The target is a bacterial SnoaL-like domain-containing protein.

Target sequence: MNANEELIQKFYTAFQNKDGQTMVSLYHPEIQFEDPAFGKLTGKEAGAMWLMLLERSQNLTIRFSNIKANDTEGSANWEADYSFSKTGRLVQNKIQAKFTFKDGKIIQHKDQFSMWKWLGMAMGPIGYLLGWWPALGNKVKKEAITGLQLYMKRKRM

Starting minibinder sequence: SNPYIRRIYAILELFRRWAERNGKPEALANIRTARRMFDRIDNGDGSDEAIDELLDAMQAVIDEILADMRERARR

Backbone model:
Amino acid sequence: MNANEELIQKFYTAFQNKDGQTMVSLYHPEIQFEDPAFGKLTGKEAGAMWLMLLERSQNLTIRFSNIKANDTEGSANWEADYSFSKTGRLVQNKIQAKFTFKDGKIIQHKDQFSMWKWLGMAMGPIGYLLGWWPALGNKVKKEAITGLQLYMKRKRM
Amino acid sequence: SNPYIRRIYAILELFRRWAERNGKPEALANIRTARRMFDRIDNGDGSDEAIDELLDAMQAVIDEILADMRERARR
């Protein structure tokens, strides 16, 4: 396992152990993160998002596999099981992650998953029925970003 | 017209036909609420609260449909 593969493994092992500080420490200060739910997050926002999710998630279980990396790019598959706090519904999300590296740190991190399937799991049948509607997706993203901004303000980040 | 608008109205019409056919007055009331909220959103009054009310009303109709399906399956 090369150094960048070890970096990805440390990230997800820390996630499994709910060690958000280690996760954040593996990010470059100029980190650019993106996923379907939060959109694009940069710098301290990216680390804060993981800290917030670990603090507020219920029954979180993380699994990961297929770690691959070279000097510039990496990838992994991971899965998260948790209860969505707003509805109490079980979410079992399957994510493809892609990374780039700089100075021994993760500098780009893109998670890909189906927002439609996520909405269905998190919201129930209504999420499957309306998950293609841009207004619903944008509302959910706005709520996620607002929640993160409030979390960061409360933590003085 | 906007294809998302036409699709959502089509879904609400399917719900309405089901509710009328099956004698579900509470579902009909929720469908009227959902229609009102969606009309407001479509007309530019699309607040997050209107979206929440639309979702709650449609969820209530879905819950009635699922309950009816479970009742029919027990027969």

All structures and binding outcomes described here come from prediction, and none has been measured.

R7->W and D48->Q in the binder: likely a far poorer binder than the starting design, which remains the template. In the template, R7 in helix 1 lies against target W132, while D48 in helix 3 touches target K139 and forms a salt bridge with K142. The swaps put a bulky ring at the first site and remove the charge at the second. The variant cannot be placed reliably on the target, so its contacts are unknown.

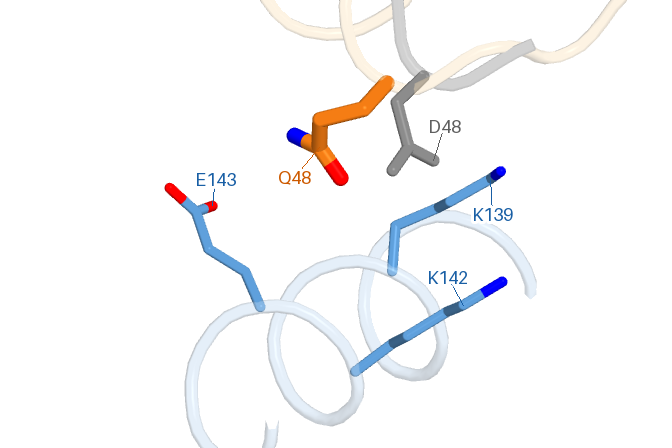
Binder D48->Q near target K139, K142 and E143, with the old side chain in gray, the new one in orange and target residues in blue. The close-ups each come from a single predicted structure, whose polar contacts are dashed; the description keeps to bonds found in a majority of the models.

The Y4->D, D52->Y variant is thought to leave the binder much less able to bind the target. The ring of Y4 in helix 1 covers target W132, W133 and P134, a surface that a short, charged aspartate is unlikely to match. In helix 3, tyrosine cannot reproduce the salt bridge from D52 to target K139. No dependable complex emerges to separate these effects.

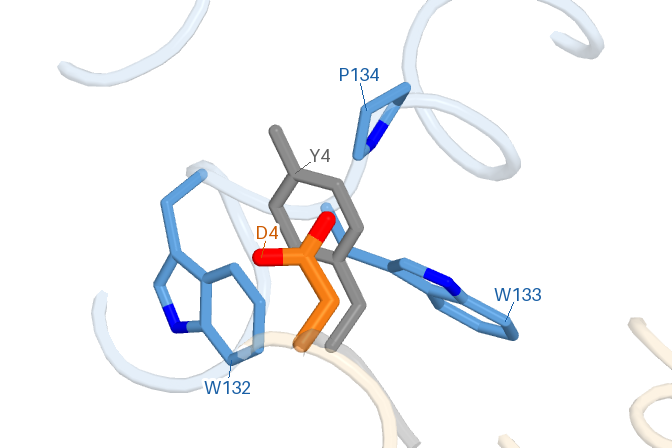
Binder Y4->D beside target W132, W133 and P134.

Introducing I8->S and I41->W into the binder lowers its predicted affinity. I8 in helix 1 nestles against target L130, W132 and W133, whereas serine offers only a hydrogen bond to W132. In helix 2, W41 keeps the contact with target W133 and also reaches P134 and A135. Neighboring contacts rearrange: binder Y4 leaves target W133 and P134 and meets W116, and binder R7 loses target W132. The new contacts may be a poor exchange for the original nonpolar fit.

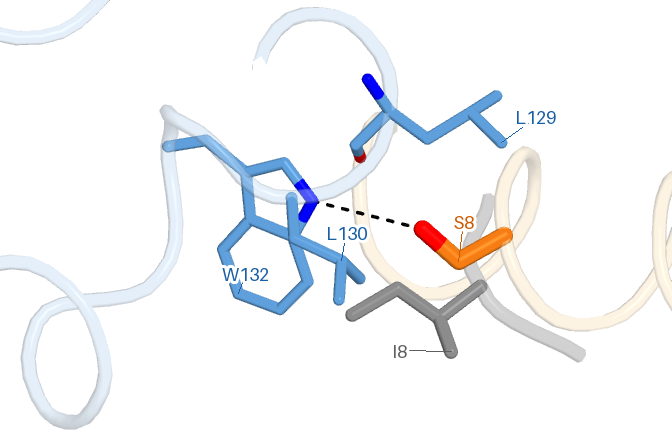
Binder I8->S with target L129, L130 and W132, the old binder superimposed on the new pose.

Y4->D and W18->Q in the binder: likely a poorer binder than the template. D4 still touches target W132 but gives up the tyrosine's contacts with W133 and P134. Binder position 18, farther along helix 1, has no consistent target contact with either side chain. The smaller footprint at position 4 may contribute, although losing W18 could also affect the binder's own fold.

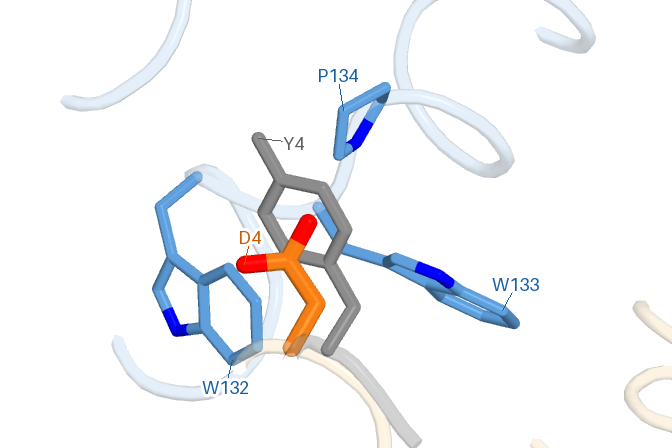
Binder Y4->D and target W132, W133 and P134.

The variant combining Y4->T, I41->R, D48->N and M58->I is expected to be far less able to bind. In the template, Y4 and I41 both contact target W133, D48 pairs with target K142, and M58 in helix 3 rests on target I126 and L130. The swaps remove a ring and a salt bridge, bring charge into a nonpolar contact, and replace flexible methionine with a branched side chain. With no trustworthy bound structure, the loss cannot be assigned to any one swap.

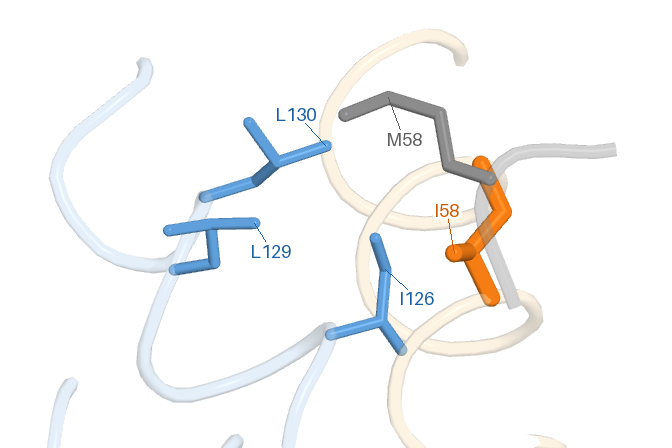
Binder M58->I near target I126, L129 and L130, the variant overlaid on the template's pose.

Introducing M58->E and Q59->L into helix 3 sharply lowers the binder's computed affinity. In the template, M58 lies on target I126 and L130, while Q59 only grazes target M123 and I126. The variant's position on the target is uncertain. One plausible cause is the cost of burying a glutamate against aliphatic side chains, though the leucine's effect is not separated from it.

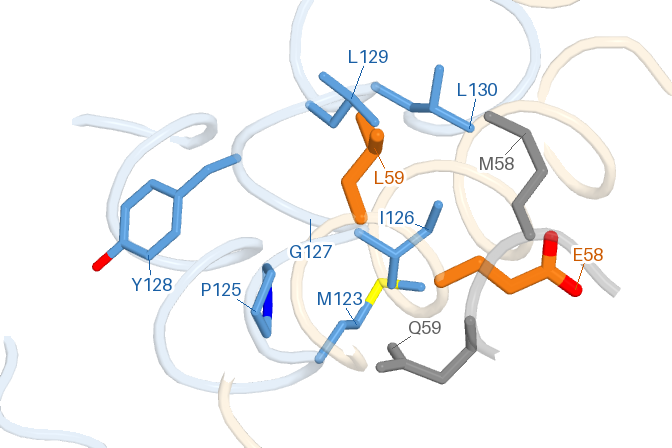
Binder M58->E and Q59->L, overlaid on the template's pose, with target M123 and P125 through L130.

I11->V, D48->S, I51->L and L55->V in the binder: likely a weaker binder than the template. V11 in helix 1 makes firmer contact with target L129, and L51 in helix 3 adds target W133 and A135 to its K139 contact. However, S48 loses the salt bridge to target K142, and V55 scarcely reaches the target, where L55 sits against target M123, I126 and L136. Binder I8 also loses target W132. Thinner packing at position 55 may help to outweigh the gains.

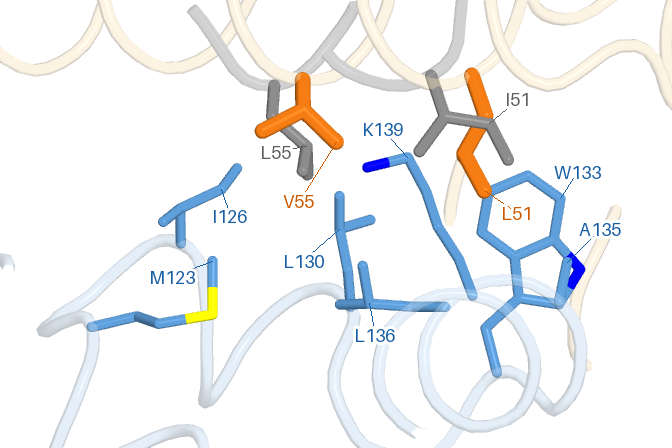
Binder I51->L and L55->V with target M123, I126, L130, W133, A135, L136 and K139.

The G46->D, D48->N variant is predicted to leave the binder better able to bind, and it becomes the template. Binder position 46, in the loop before helix 3, has no stable target contact before or after. N48 stays against target K139 but lacks the salt bridge to K142, so that ion pair appears dispensable. Nearby, binder I51 gains contact with target A135, and binder D52 now packs against its salt-bridge partner, target K139. Helix 3 may be seated better, through either swap or both.

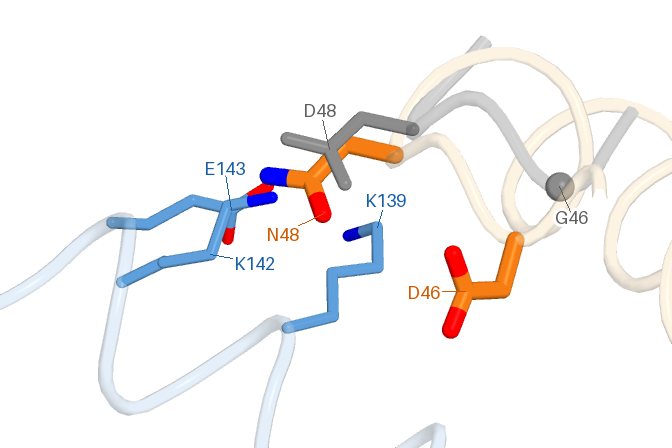
Binder D48->N and G46->D with target K139, K142 and E143.

Introducing I51->V and D52->Q into the binder reduces its modelled affinity. V51 keeps target K139 and exchanges A135 for W133. Q52 no longer places a negative charge near target E143, but its salt bridge to K139 becomes a hydrogen bond. The shorter reach at position 51 and the neutral partner for the lysine are both possible costs.

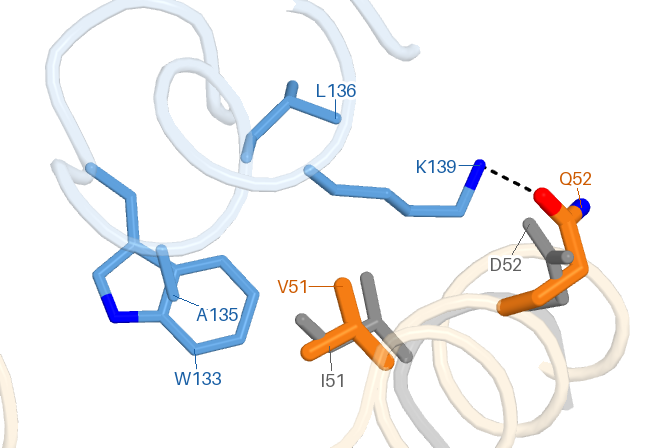
Binder I51->V and D52->Q beside target W133, A135, L136 and K139.

Y4->D, A10->G, I51->L and D52->F in the binder: probably a poorer binder than the template. D4 loses target P134, L51 trades target A135 for W133, and F52 makes no lasting contact in place of the salt bridge to target K139. Binder position 10 stays off the interface, although glycine can destabilize a helix. New hydrogen bonds, from binder N48 and the D46 backbone to target K139 and from binder Q59 to the backbone of target I126, apparently do not compensate.

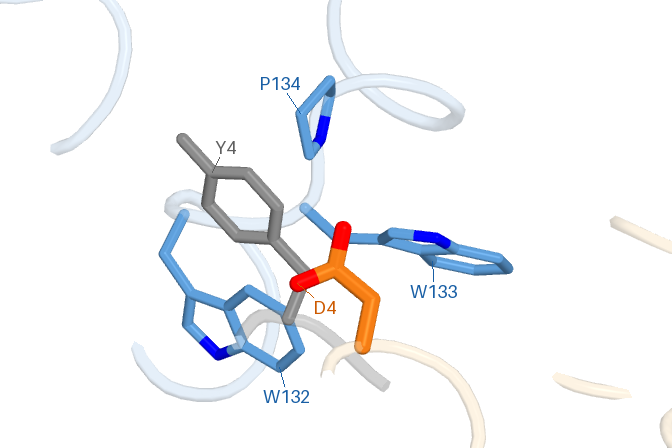
Binder Y4->D next to target W132, W133 and P134.

The Y4->D, I51->M variant is expected to bind the target better, and both swaps pass into the template. M51 keeps the isoleucine's contacts with target A135 and K139 while extending to W133. Binder Q59 settles against target I126, although binder N48 and D52 lose their packing against target K139. D4 retains only target W132. Because every earlier variant carrying Y4->D fares worse than its template, the long, flexible methionine is the likelier source of the gain, but it is not tested alone.

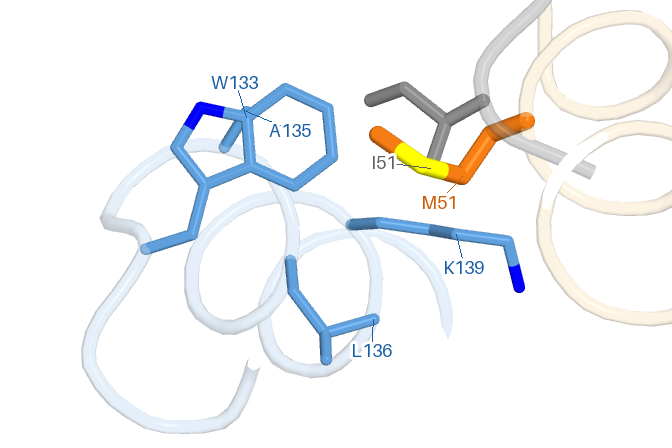
Binder I51->M with target W133, A135, L136 and K139.

Introducing I5->T, E26->I, F38->L and D52->Y into the binder raises its predicted affinity, and all four swaps are carried forward. Y52 gives up the salt bridge to target K139, but lies along K139 and E143 and hydrogen bonds to E143. Replacing a like-charge approach with a hydrogen bond plausibly helps in this template, although the same swap does poorly alongside Y4->D in the starting design. In helix 2, L38 preserves the contact with target W133 and position 26 stays off the interface, while T5 in helix 1 just brushes that tryptophan. Binder I8 and M51 gain target L130 and L136, respectively, and the binder's D46 backbone bonds to target K139.

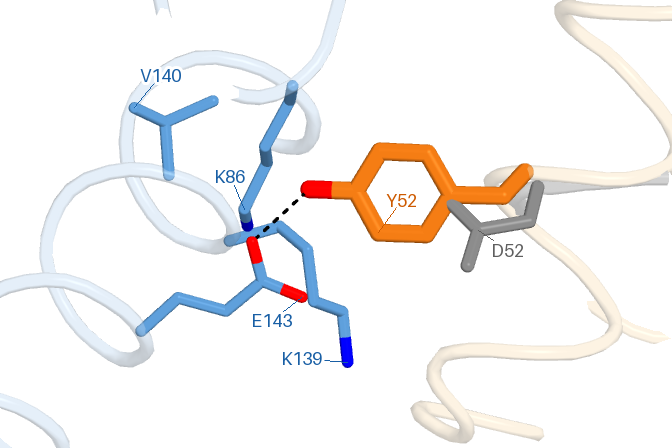
Binder D52->Y with target K86, K139, V140 and E143.

L38->P and N48->S in the binder: likely a poorer binder than the template. S48 hydrogen bonds to target K139 just as N48 now does, but P38 loses the leucine's contact with target W133. Binder I8 also loses target L130, and the bond from the binder's D46 backbone to target K139 disappears. Proline lacks the backbone NH that a helix relies on, so distortion of helix 2 is a reasonable explanation.

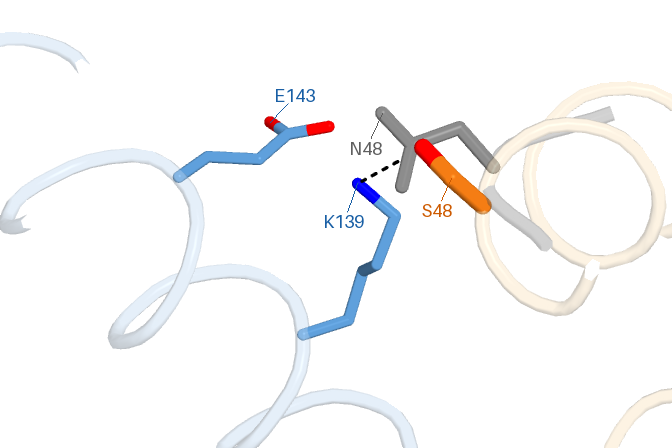
Binder N48->S near target K139 and E143.

The T5->I, M51->L variant is predicted to leave the binder less able to bind. I5 loses the threonine's glancing contact with target W133. L51 holds target W133 and K139 but misses A135 and L136, both of which methionine reaches. Binder L38 comes away from target W133, and binder L55 from target I126 and L136. This suggests that branched leucine fits the site less well and loosens the surrounding packing.

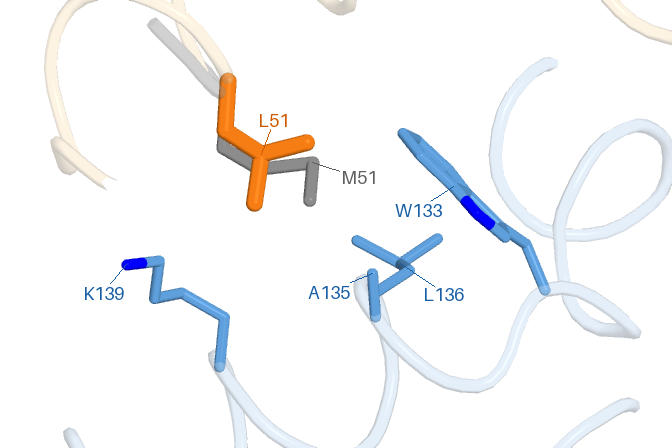
Binder M51->L with target W133, A135, L136 and K139.

Introducing D4->V and R7->H into helix 1 greatly lowers the binder's computed affinity. V4 still contacts target W132 and W133, and H7 still contacts target W132. Farther away, binder L38 loses target W133 and binder L55 loses target I126. These modest changes do not explain so large a drop.

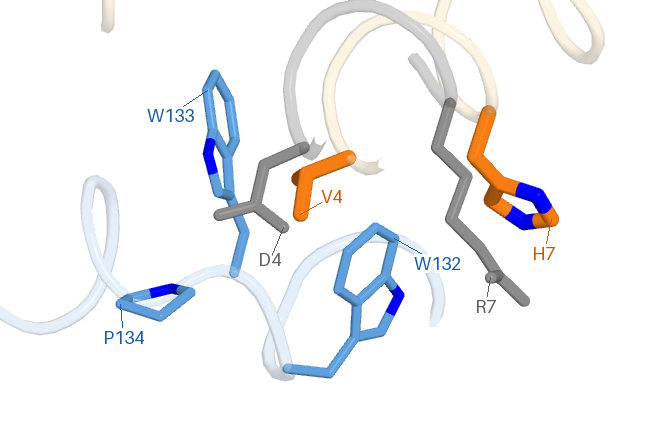
Binder D4->V and R7->H beside target W132, W133 and P134.

I8->V and D46->E in the binder: likely on par with the template, which is retained. V8 keeps the isoleucine's contacts with target L130, W132 and W133, suggesting that a slightly smaller nonpolar side chain suffices. E46 preserves the backbone hydrogen bond to target K139 and adds a salt bridge to K142, with no evident net benefit. Binder D4 shifts from target W133 to P134.

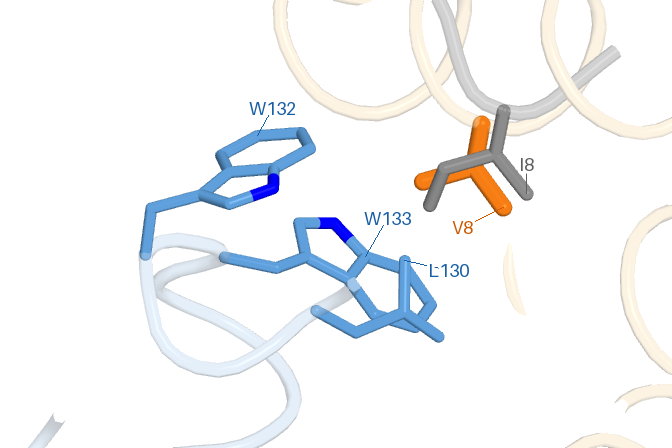
Binder I8->V with target L130, W132 and W133.

The variant carrying I11->S, F15->I, I41->H and L54->F is expected to be much less able to bind. In the template, I11 lies against target L129, which binder F15 only skims, and I41 and L54 meet target W133 from helices 2 and 3. The swaps make positions 11 and 41 more polar and position 54 bulkier, any of which could spoil a close nonpolar fit. No reliable binding mode is found to distinguish them.

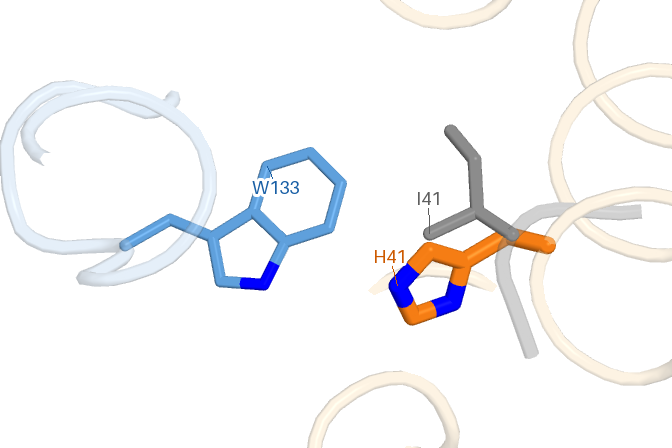
Binder I41->H beside target W133, the variant superimposed on the template's pose.

Introducing R32->A and D68->H into the binder keeps its predicted affinity about the same, and the template is unchanged. Neither position 32 in helix 2 nor position 68 in helix 3 makes a sustained target contact before or after, which is consistent with their tolerance of change.

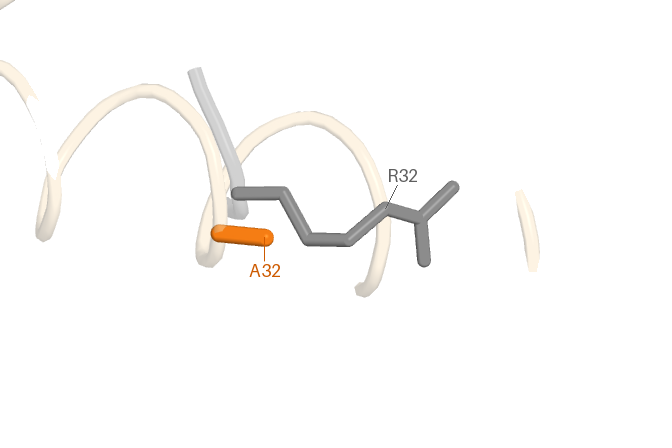
Binder R32->A, with no target residue close enough to be drawn.

I41->A and S47->M in the binder: likely a far poorer binder than the template. A41 loses the isoleucine's contact with target W133. In the loop, M47 loses the serine's faint contact with target K139, and the backbone of binder D46 no longer bonds to that lysine. A gap beside the tryptophan and a disturbed loop could both contribute.

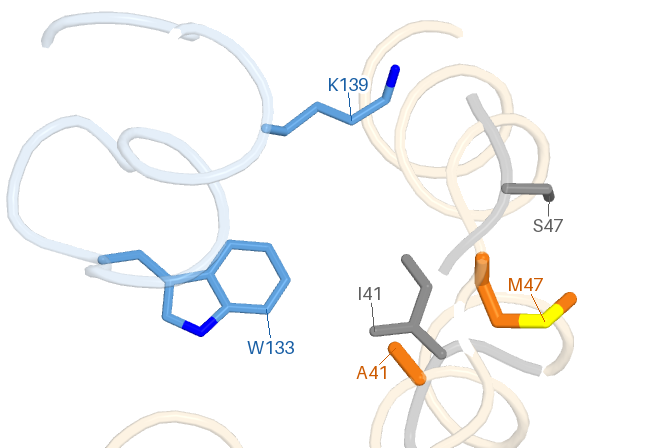
Binder S47->M and I41->A with target W133 and K139.

The best design overall carries Y4->D, I5->T, E26->I, F38->L, G46->D, D48->N, I51->M and D52->Y. It is predicted to bind far better than the starting design, and its interface is modelled with confidence.

Final sequence: SNPDTRRIYAILELFRRWAERNGKPIALANIRTARRMLDRIDNGDDSNEAMYELLDAMQAVIDEILADMRERARR

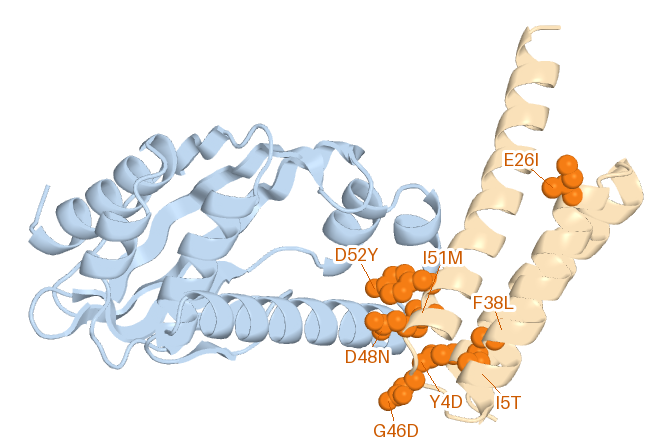
The whole final complex, with the target in pale blue, the binder in pale orange and side chains that differ from the start as orange spheres.

The predictions favor a binder that surrounds target W132 and W133 with closely fitting, mostly aliphatic side chains, here I8, L38, I41, M51 and L54, with D4 and R7 alongside. Valine appears acceptable at binder position 8, whereas every variant that replaces I41 fares worse. At position 51 they favor methionine, which spans target W133, A135, L136 and K139, over the branched residues tried. The adjoining nonpolar stretch of the target, P125, I126, L129 and L130, is covered by binder I11, L55, M58 and I62, with Q59 bonding to the target backbone. At the charged edge, the favored arrangement has binder N48 and the D46 backbone hydrogen bonding to target K139, and binder Y52 to target E143. A salt bridge to target K142 appears unnecessary.

Because the swaps always come in groups, the cautions for single positions are inferences. The predictions disfavor polar or charged side chains at binder positions 8, 11, 41 and 58, shorter ones at 41 and 55, replacement of R7, and proline or glycine within the contacting helices.